Student: What catches my eye on this target is an aspartate in the middle of an acidic run, with a greasy patch alongside. The target is a ubiquitin-like domain-containing protein from Caenorhabditis, and the binder is an antibody Fv with a heavy chain (HC) and a light chain (LC). These are the starting sequences.

Target: MSTPVPSPMDPLNRIIINVEGLGNFAEKYLFHPDLSIAKLLIRVACDLGRPLEHLCFMFNGIVIEGTETPNELGIKYDDEIEVILIYKRPVAIK

Starting binder, HC then LC: VH: DVQLQESGPSLVKPSQTLSLTCSVTGDSIRRGRWSWIRKFPGNRLEYMGYVARRGRTYYNPSLKSRISITRDTSKNQYYLDLNSVTTEDTATYYCANLSKYYWGQGTLVTVSA VL: DIVLTQSPATLSVTPGNSVSLSCRASQSVRFFLHWYQQKSHESPRLLIKYTYQLESGIPSRFSGSGSGTDFTLSINSVETEDFGMYFCQQRYNRSYTFGGGTKLEIK

Here is the predicted structure of the unmutated complex.
Amino acid sequence: MSTPVPSPMDPLNRIIINVEGLGNFAEKYLFHPDLSIAKLLIRVACDLGRPLEHLCFMFNGIVIEGTETPNELGIKYDDEIEVILIYKRPVAIK
Amino acid sequence: DVQLQESGPSLVKPSQTLSLTCSVTGDSIRRGRWSWIRKFPGNRLEYMGYVARRGRTYYNPSLKSRISITRDTSKNQYYLDLNSVTTEDTATYYCANLSKYYWGQGTLVTVSA
Amino acid sequence: DIVLTQSPATLSVTPGNSVSLSCRASQSVRFFLHWYQQKSHESPRLLIKYTYQLESGIPSRFSGSGSGTDFTLSINSVETEDFGMYFCQQRYNRSYTFGGGTKLEIK
């Protein structure tokens, strides 16, 4: 409670990005804000034990396509990304 | 378990500010997006906006000059202020988290002279 | 804003019969479409998330289908507890919008 707030910037200019979703998943990631966010998404998929194609990520309610950087998305230190699980759609049966 | 409870006046006069509080128990508002939604007579639902981590906000453009959503993480509460109300703002107001699918019970606010 | 148009506005059905409720979006929302049920004086209850994912505790007679702009909520063998309002909601972008609703009522 009385401890100082940690520095918002890593000496290598990395930021903390929070990823939450799928009920109980909540993890913190150090990530360089000018790298392709795809590398972060792959790490999250690995940590979840799910193929990346089963997951969708959103920042501020906007889908992350995977080609962006945190800076391009406007992600700042300690911001939060939501991860959601997608399934294949059922085939329509008549 | 998680509960969201709206509180505030049930009657507001035109041109005044409608102010509501959402009290959250069982989860922390420090994370996620915490929203206000309203349901008009006739069952039309309107998303009003959210407040999120770092105090980030989003407001429905139809309300942008009149709405403010703020939070107090030490009280685990977030707030709606809607300025310059008219009778068209009469609705049931819900606090909600649409990522975790939490909804409050709703509170009817009537705007009437 | 993405407009969600639900049809029909009212659907009268005899319990035991099956129904389909339509939700159409003014532009693609991909699979980011949820279905809610709301009974009088209650908060909305999530039924289906992301087009077809049945929420825990929801009976399997509910199912969802569609993609992009055209979505359907299906209820097989409607039970008396199913009567009420049904809303679709998109979360493709942060300007979340809701459909106008379909009232499911007893015939």
């Amino acid at each position: 409670m009385s401890t100082p707030v940690p520095s918002p910037m890593d000496p290598l200019n990395r930021i903390i990005i929070n990823v939450e979703g799928l009920g109980n998943f909540a993890e913190k990631y150090l990530f360089h804000p000018d790298l392709s966010i795809a590398k972060l998404l792959i790490r999250v998929a690995c940590d979840l034990g799910r193929p990346l194609e089963h997951l969708c990520f959103m920042f501020n309610g906007i889908v992350i396509e995977g080609t962006e950087t945190p800076n391009e998305l406007g992600i700042k230190y300690d911001d939060e990304i939501e991860v959601i699980l997608i399934y294949k759609r059922p085939v329509a049966i008549k | 378990d998680v509960q969201l409870q709206e509180s505030g006046p049930s009657l507001v006069k035109p041109s005044q500010t409608l102010s509501l509080t959402c009290s959250v128990t069982g989860d922390s508002i420090r994370r996620g997006r915490w929203s206000w939604i309203r349901k008009f007579p006739g069952n039309r639902l309107e998303y009003m906006g959210y407040v999120a981590r770092r105090g980030r906000t989003y407001y429905n453009p139809s309300l942008k000059s009149r709405i403010s959503i703020t939070r107090d993480t030490s009280k685990n509460q977030y707030y709606l202020d809607l300025n310059s109300v008219t009778t068209e703002d009469t609705a049931t107001y819900y606090c909600a988290n649409l990522s975790k699918y939490y909804w409050g019970q709703g509170t009817l606010v009537t705007v009437s002279a | 804003d993405i407009v969600l148009t639900q049809s029909p506005a009212t659907l009268s059905v005899t319990p035991g019969n099956s129904v389909s409720l339509s939700c159409r979006a003014s532009q693609s929302v991909r699979f980011f479409l949820h279905w809610y049920q709301q009974k009088s004086h209650e908060s909305p209850r999530l039924l289906i998330k992301y087009t077809y994912q049945l929420e825990s505790g929801i009976p399997s007679r509910f199912s969802g289908s569609g993609s992009g702009t055209d979505f359907t909520l299906s209820i097989n063998s409607v039970e008396t507890e199913d009567f009420g309002m049904y809303f679709c909601q998109q979360r493709y972008n942060r300007s979340y919008t809701f459909g106008g609703g379909t009232k499911l009522e007893i015939k």

Tutor: That aspartate is Asp79, with Asp78, Glu80 and Glu82 close by in the sequence. In the starting model, HC Arg54 and HC Arg56 both form salt bridges with Asp79, while the LC covers greasier ground around Cys56, Val63, Ile84 and Ile86. Residues marked HC or LC are the binder's, and all others are the target's; numbering runs straight along each chain. Every structure and every verdict on binding here is computed, not measured, so whether any version really binds is unknown. A step that improves the prediction becomes the current lead, and the next step builds on it.

Student: Step 1 makes two LC substitutions, F32Y in CDR-L1 and Q53V in CDR-L2. What do the old residues do?

Tutor: LC Phe32 rests against Cys56 and Val63, and LC Gln53 hydrogen-bonds to the backbone of Leu85. With both replaced, the design is far less likely to bind, by the model, so the start stays the current lead. The new pose is too uncertain to read contacts from. Tyrosine's polar hydroxyl may suit the greasy patch poorly, but the two changes can't be separated.

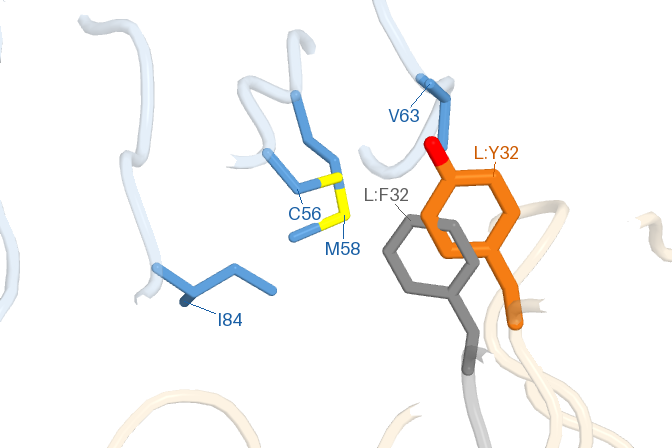
LC F32Y near the target's Cys56, Met58, Val63 and Ile84, with the old side chain gray, the new one orange and target residues blue. Dashes in these pictures mark polar contacts in a single prediction; the text goes by what most predictions agree on, which may be fewer bonds.

Student: Step 2 is a single substitution, LC N93Q in CDR-L3. Does one extra carbon matter?

Tutor: LC Asn93 only grazes Gly61. Predicted binding is reduced, and the current lead stands. Again the model settles on no reliable pose, so the contacts don't explain the drop; both side chains carry the same amide, and only the length differs.

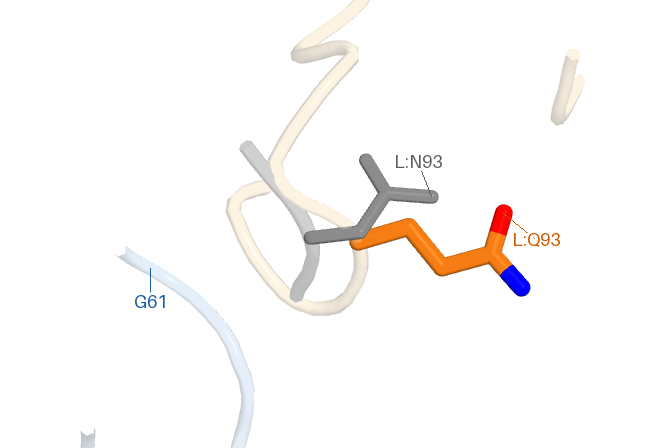
LC N93Q near the target's Gly61.

Student: Step 3 is HC S99G, in CDR-H3. What is lost with the serine?

Tutor: A hydrogen bond from HC Ser99 to Glu82. The substitution is expected to reduce affinity by a wide margin, and it is dropped. The new pose can't be trusted in detail, but glycine has no side chain with which to replace a serine hydroxyl, which may be the cost.

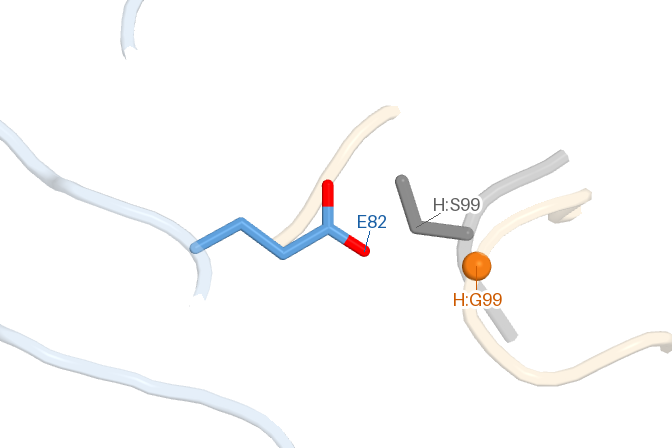
HC S99G near the target's Glu82.

Student: Step 4 pairs HC Y101F, in CDR-H3, with LC F32M. Position 32 again?

Tutor: Yes, where LC Phe32 touches Cys56 and Val63; HC Tyr101 has no steady contact with the target. The pair is predicted to bind more tightly and becomes the current lead. LC Met32 now lies against Cys56 and Ile84, while HC Phe101 still touches nothing steadily. Methionine is greasy but flexible and not aromatic, which may suit this patch, though the credit can't be assigned to either change.

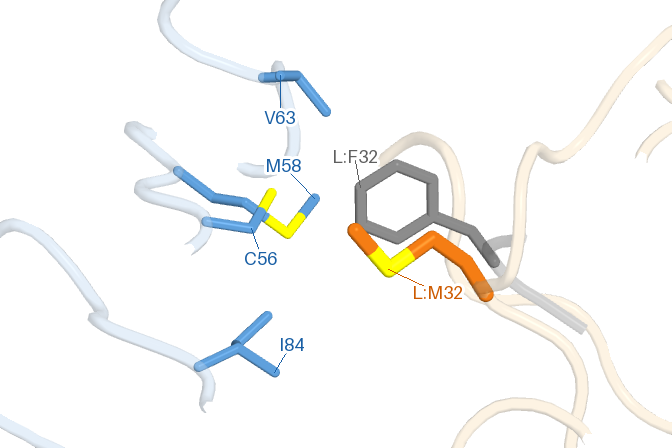
LC F32M near the target's Cys56, Met58, Val63 and Ile84.

Student: Step 5 has LC M32F, which restores the phenylalanine, together with LC N93T. How does that fare?

Tutor: It gives up LC Met32's contacts with Cys56 and Ile84, and LC Asn93's light touch on Gly61. The model expects it to diminish binding severely, so the lead keeps its methionine and asparagine. No dependable pose emerges. The result fits a preference for methionine at LC 32, but threonine may share the blame.

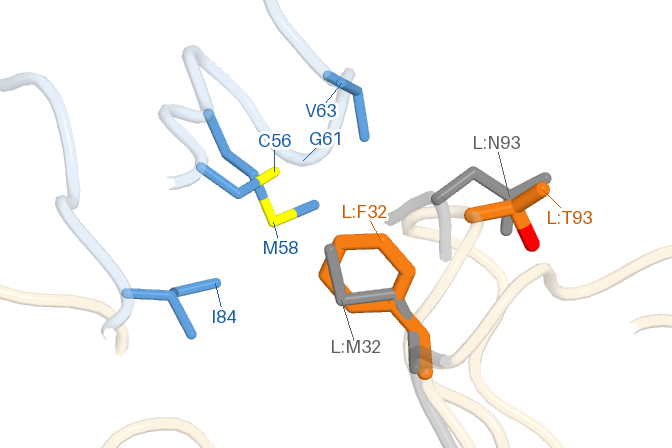
LC M32F and N93T near the target's Cys56, Met58, Gly61, Val63 and Ile84.

Student: Step 6 is LC F31L, next door in CDR-L1. What is the phenylalanine doing?

Tutor: It touched Ile86 in the starting model, but in the current lead it holds no steady contact. Leucine is predicted to boost binding, and it is carried forward. LC Leu31 settles against Ile86, LC Tyr50 reaches Ile86 too, and LC Met32 trades Ile84 for Met58. A smaller greasy side chain probably fits better here, and since this substitution stands alone, the gain is its own.

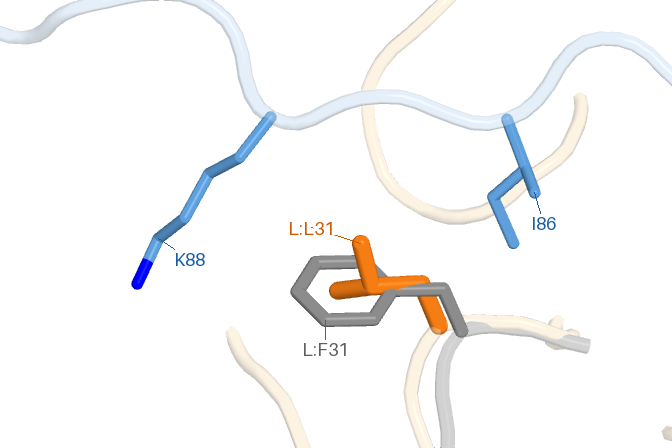
LC F31L near the target's Ile86 and Lys88.

Student: Step 7 combines HC R33Q, in CDR-H1, with LC N93Q. Isn't HC Arg33 paired with an acid?

Tutor: It is, in a salt bridge with Glu82, while LC Asn93 merely brushes Gly61. Even so, the double change is more likely to bind, by the model, and takes the lead. HC Gln33 makes only light contact with Asn60 and Gly61, and LC Gln93 with Gly61 and Ile62. HC Ser99 loses its hydrogen bond to Glu82, but HC Tyr50 gains hydrogen bonds to Asn60's side chain and backbone. Those may offset the lost charge pair. LC N93Q did poorly alone on the start, so its effect seems to depend on its surroundings.

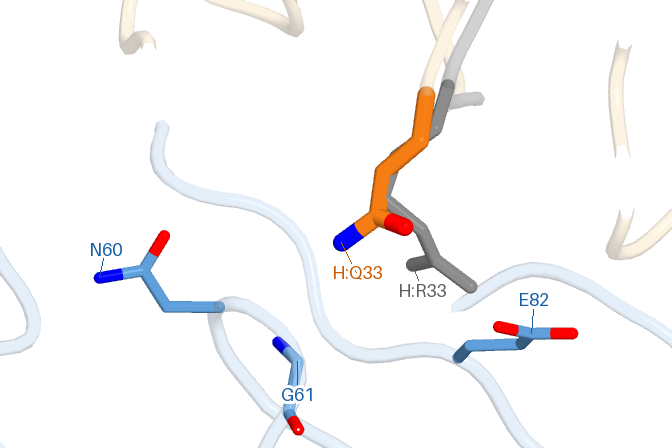
HC R33Q near the target's Asn60, Gly61 and Glu82.

Student: Step 8 returns both CDR-L1 positions to phenylalanine, LC L31F and LC M32F. What do they give up?

Tutor: LC Leu31 sits on Ile86, and LC Met32 covers Cys56, Met58 and Ile86. The reversal is predicted to bind much more weakly, so leucine and methionine stay. LC Phe31 finds no steady partner, and LC Phe32 touches Cys56 and Ile84. Two bulky, rigid rings probably fit this patch less well than the flexible pair.

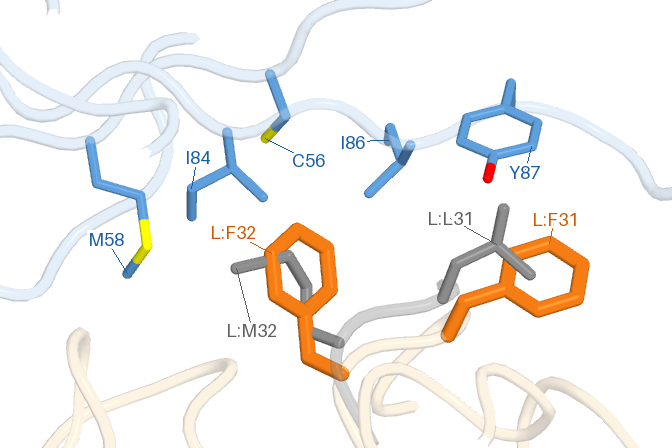
LC L31F and M32F near the target's Cys56, Met58, Ile84, Ile86 and Tyr87.

Student: Step 9 has four substitutions: HC G55D in CDR-H2, HC S99G and HC K100R in CDR-H3, and LC S95N in CDR-L3. Which old residues matter?

Tutor: By contacts, hardly any: HC Ser99 just grazes Glu82, and the other three touch nothing steadily. Together the changes are expected to enhance affinity, and all four join the lead. HC Arg100 forms a salt bridge with Glu20 and hydrogen-bonds to the backbone of Gly23, while HC Arg31 gives up its own salt bridge with Glu20 and gains contact with Ala26. The new arginine's charge pairing may help, but nothing isolates it. HC S99G now comes after serine's hydrogen bond has already gone, which may be why it is tolerated.

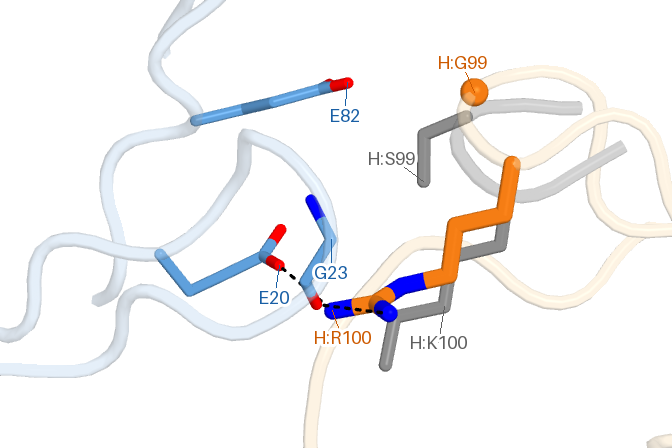
HC S99G and K100R near the target's Glu20, Gly23 and Glu82.

Student: Step 10 is HC R54V, in CDR-H2. Doesn't that remove one of the arginines facing Asp79?

Tutor: It does. HC Arg54 has a salt bridge with Asp79, contact with Asp78 and a hydrogen bond to the backbone of Tyr77. Yet predicted binding is essentially unchanged, and the lead keeps its arginine. HC Val54 rests only on Asp78, and HC Arg53 loses its contacts there. The contacts would suggest a loss, so they don't explain this result.

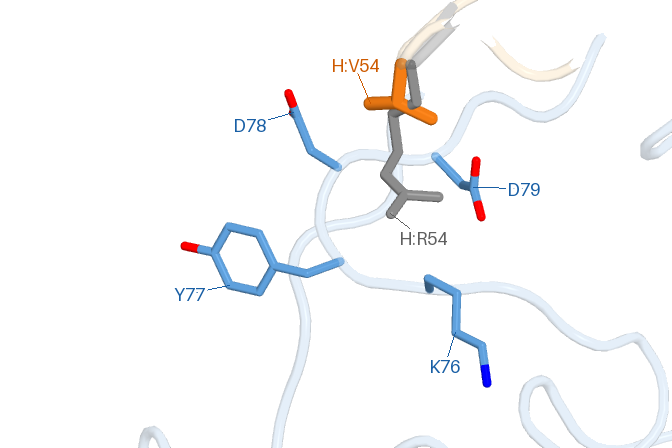
HC R54V near the target's Lys76, Tyr77, Asp78 and Asp79.

Student: Step 11 tries LC L31M with LC Y96V, in CDR-L3. Could methionine work at 31 as well?

Tutor: LC Leu31 touches Ile86 and Lys88, and LC Tyr96 skims Met58 and Gly61. The pair is less likely to bind, by the model, and is set aside. Neither new side chain keeps a steady contact, and LC Arg94 loses its side-chain hold on Asn60. Swapping tyrosine for the smaller valine may loosen that area, but the two effects can't be split.

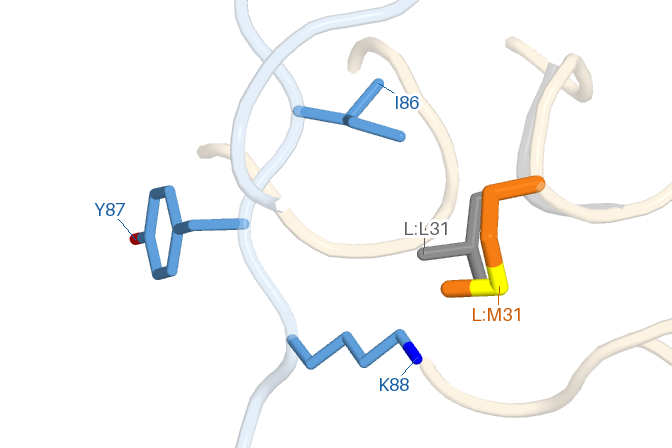
LC L31M near the target's Ile86, Tyr87 and Lys88.

Student: Step 12 replaces two arginines with tyrosine, HC R56Y in CDR-H2 and LC R91Y in CDR-L3. What are they holding?

Tutor: HC Arg56 has a salt bridge with Asp79, contact with Phe59 and a hydrogen bond to the backbone of Gly74. LC Arg91 has a salt bridge with Glu82. Affinity is expected to be reduced, and the arginines remain. Both tyrosines hydrogen-bond to the same acids, and LC Tyr91 also touches Met58 and Ile84. A neutral side chain can't replace the charge pairing, which is the likely cost.

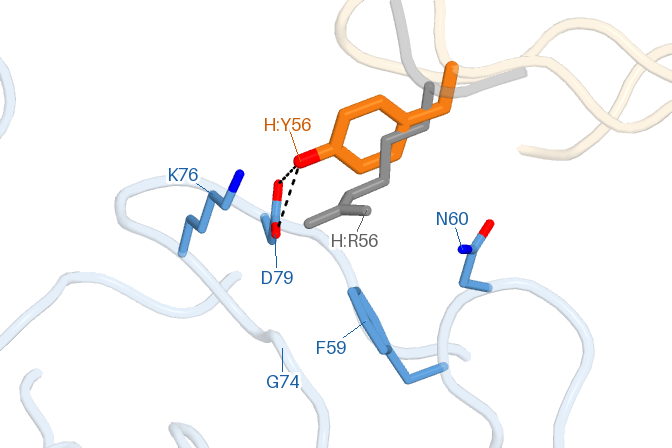
HC R56Y near the target's Phe59, Asn60, Gly74, Lys76 and Asp79.

Student: Step 13 is HC R54G with LC Q93N. If valine is tolerated at HC 54, is glycine?

Tutor: The same arginine contacts with Tyr77, Asp78 and Asp79 are at stake, plus LC Gln93's faint ones with Gly61 and Ile62. This version is predicted to bind more weakly, so it goes no further. HC Gly54 touches nothing steadily, and LC Asn93 behaves much like glutamine. Having no side chain at HC 54 may hurt where valine didn't, but LC Q93N clouds the comparison.

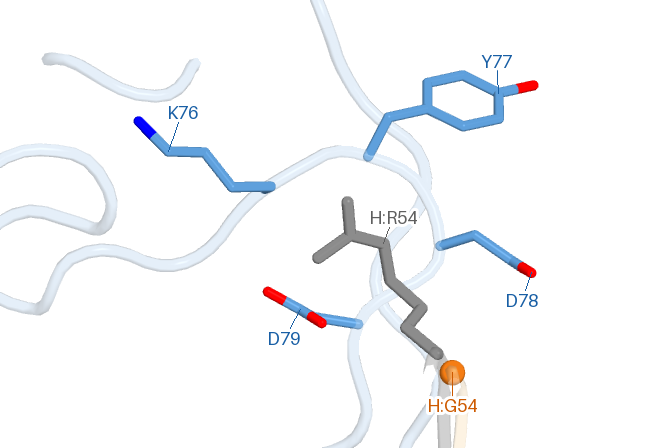
HC R54G near the target's Lys76, Tyr77, Asp78 and Asp79.

Student: Step 14 brings back HC R56Y, now with LC Q93T. Does the partner change the picture?

Tutor: The old contacts are those of HC Arg56 with Phe59, Gly74 and Asp79, and LC Gln93's weak ones. The combination is predicted to diminish binding sharply, and the lead holds. HC Tyr56 touches Phe59 and Asn60 and hydrogen-bonds to Asp79, but has no charge to offer it. That may be part of the loss; threonine's share is unknown.

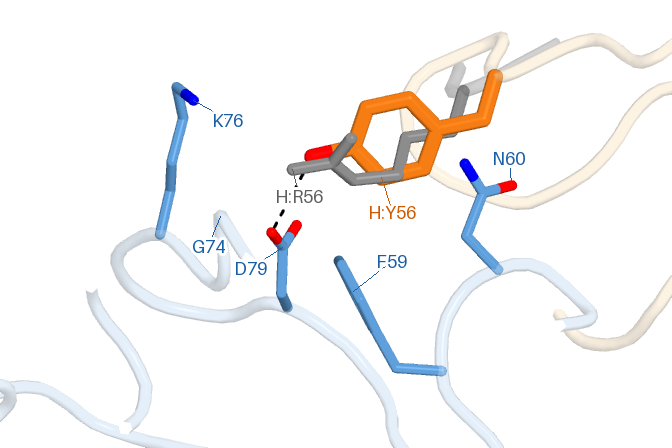
HC R56Y near the target's Phe59, Asn60, Gly74, Lys76 and Asp79.

Student: Step 15 is HC R56G, by itself. What does that isolate?

Tutor: The whole side chain, with its salt bridge to Asp79, its contact with Phe59 and its hydrogen bond to Gly74's backbone. Without it, the design is far less likely to bind, by the model, and arginine stays. HC Gly56 makes no steady contact, and HC Tyr50 loses its hydrogen bond to Asn60's backbone. Losing both charge and bulk is the probable reason.

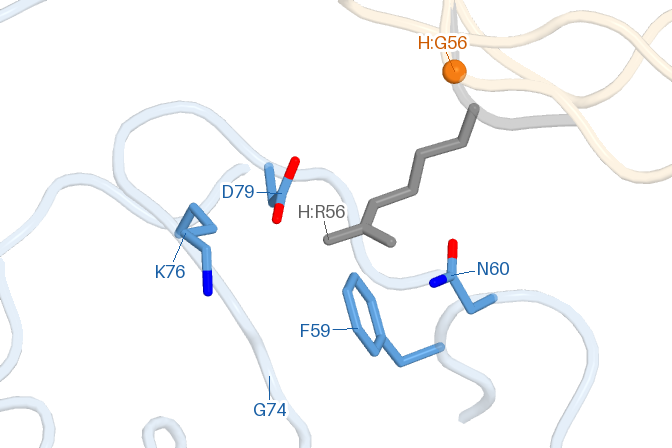
HC R56G near the target's Phe59, Asn60, Gly74, Lys76 and Asp79.

Student: Step 16 changes four residues: HC R100S, and in the LC R30L, L31F and Y50L. What do they touch?

Tutor: HC Arg100 pairs with Glu20, LC Arg30 with Glu65, LC Leu31 meets Ile86 and Lys88, and LC Tyr50, in CDR-L2, covers Ile84 and Ile86. Predicted binding is heavily reduced, so none is kept. Only LC Leu50 retains a steady contact, with Ile84. Two charge pairs vanish at once, a likely contributor, though no single change can be blamed.

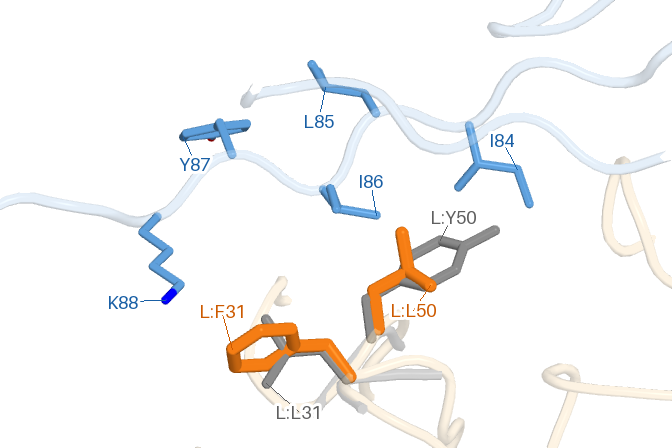
LC L31F and Y50L near the target's Ile84, Leu85, Ile86, Tyr87 and Lys88.

Student: Step 17 puts greasy side chains in place of two arginines, HC R56V and LC R94I. Where does LC Arg94 sit?

Tutor: In CDR-L3, hydrogen-bonding to Asn60 and touching Gly61, while HC Arg56 holds Asp79. The pair is expected to reduce affinity greatly, and the lead is untouched. HC Val56 only grazes Asn60 and Asp79; LC Ile94 keeps Gly61 but loses Asn60. Greasy side chains can't make these polar contacts, a reasonable explanation for the joint loss.

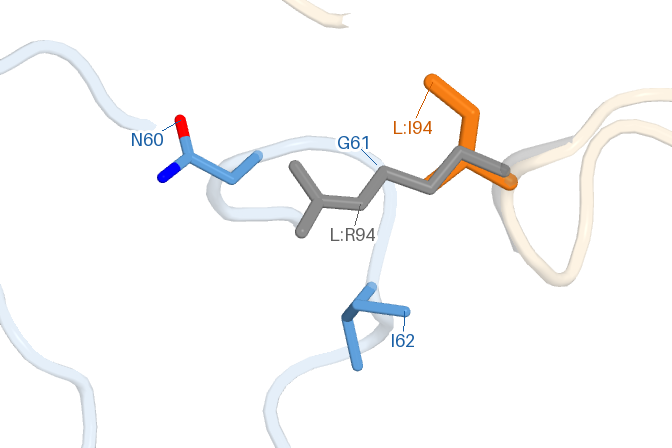
LC R94I near the target's Asn60, Gly61 and Ile62.

Student: Step 18 is HC R53Y with LC Y50R, both in second CDR loops. What changes hands?

Tutor: HC Arg53 has a salt bridge with Asp78 and contacts with Asn18 and Glu80, despite sitting near the like-charged Lys28. LC Tyr50 covers Ile84 and Ile86. The swap is predicted to bind far more weakly and is rejected. HC Tyr53 hydrogen-bonds to Asp78, and LC Arg50 barely meets Ile84 and Leu85. Charge leaves the acidic side and arrives on the greasy one, which probably suits neither.

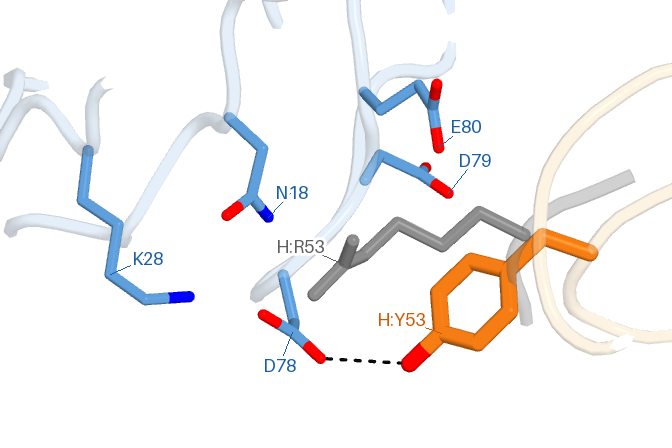
HC R53Y near the target's Asn18, Lys28, Asp78, Asp79 and Glu80.

Student: Which design leads after all that?

Tutor: The one from step 9, which the model rates far more likely to bind than the start. It carries HC R33Q, G55D, S99G, K100R and Y101F, and LC F31L, F32M, N93Q and S95N.

Final binder, HC then LC: VH: DVQLQESGPSLVKPSQTLSLTCSVTGDSIRRGQWSWIRKFPGNRLEYMGYVARRDRTYYNPSLKSRISITRDTSKNQYYLDLNSVTTEDTATYYCANLGRFYWGQGTLVTVSA VL: DIVLTQSPATLSVTPGNSVSLSCRASQSVRLMLHWYQQKSHESPRLLIKYTYQLESGIPSRFSGSGSGTDFTLSINSVETEDFGMYFCQQRYQRNYTFGGGTKLEIK

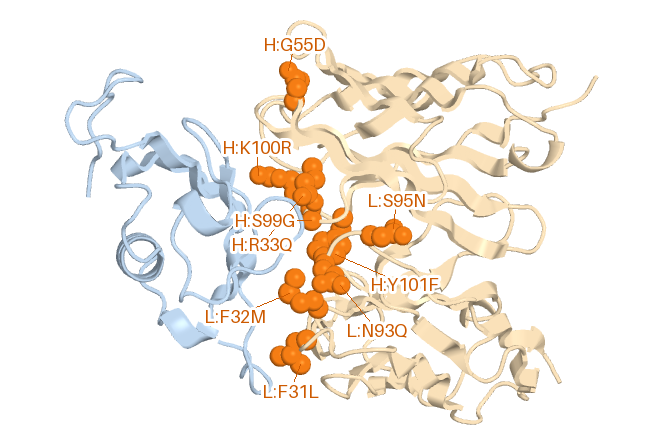
The whole final complex, with the target pale blue, the binder pale orange and the side chains that differ from the start shown as orange spheres.

Student: So what does this target want from a binder?

Tutor: The predictions favor positive charge on the HC side, facing Glu20 and the acids from Asp78 to Glu80. HC 56 is the clearest case: arginine outdoes tyrosine, valine and glycine, and glycine failed alone. Arginine at HC 53 and HC 100 also looks useful, but was only tested alongside other changes. HC 54 is more forgiving, since valine matched arginine.

On the LC side, the predictions favor flexible, greasy side chains against Cys56, Met58 and Ile86: leucine at LC 31, where its gain stands alone, and methionine at LC 32, with less certainty. Phenylalanine at either is best avoided. Keeping LC Tyr50 over Ile84 and Ile86, and arginines at LC 30, 91 and 94 for Glu65, Glu82 and Asn60, is also favored, though every test of those came in combination. Finally, context counts: LC N93Q and HC S99G each looked poor alone on the start, yet sit in the final design.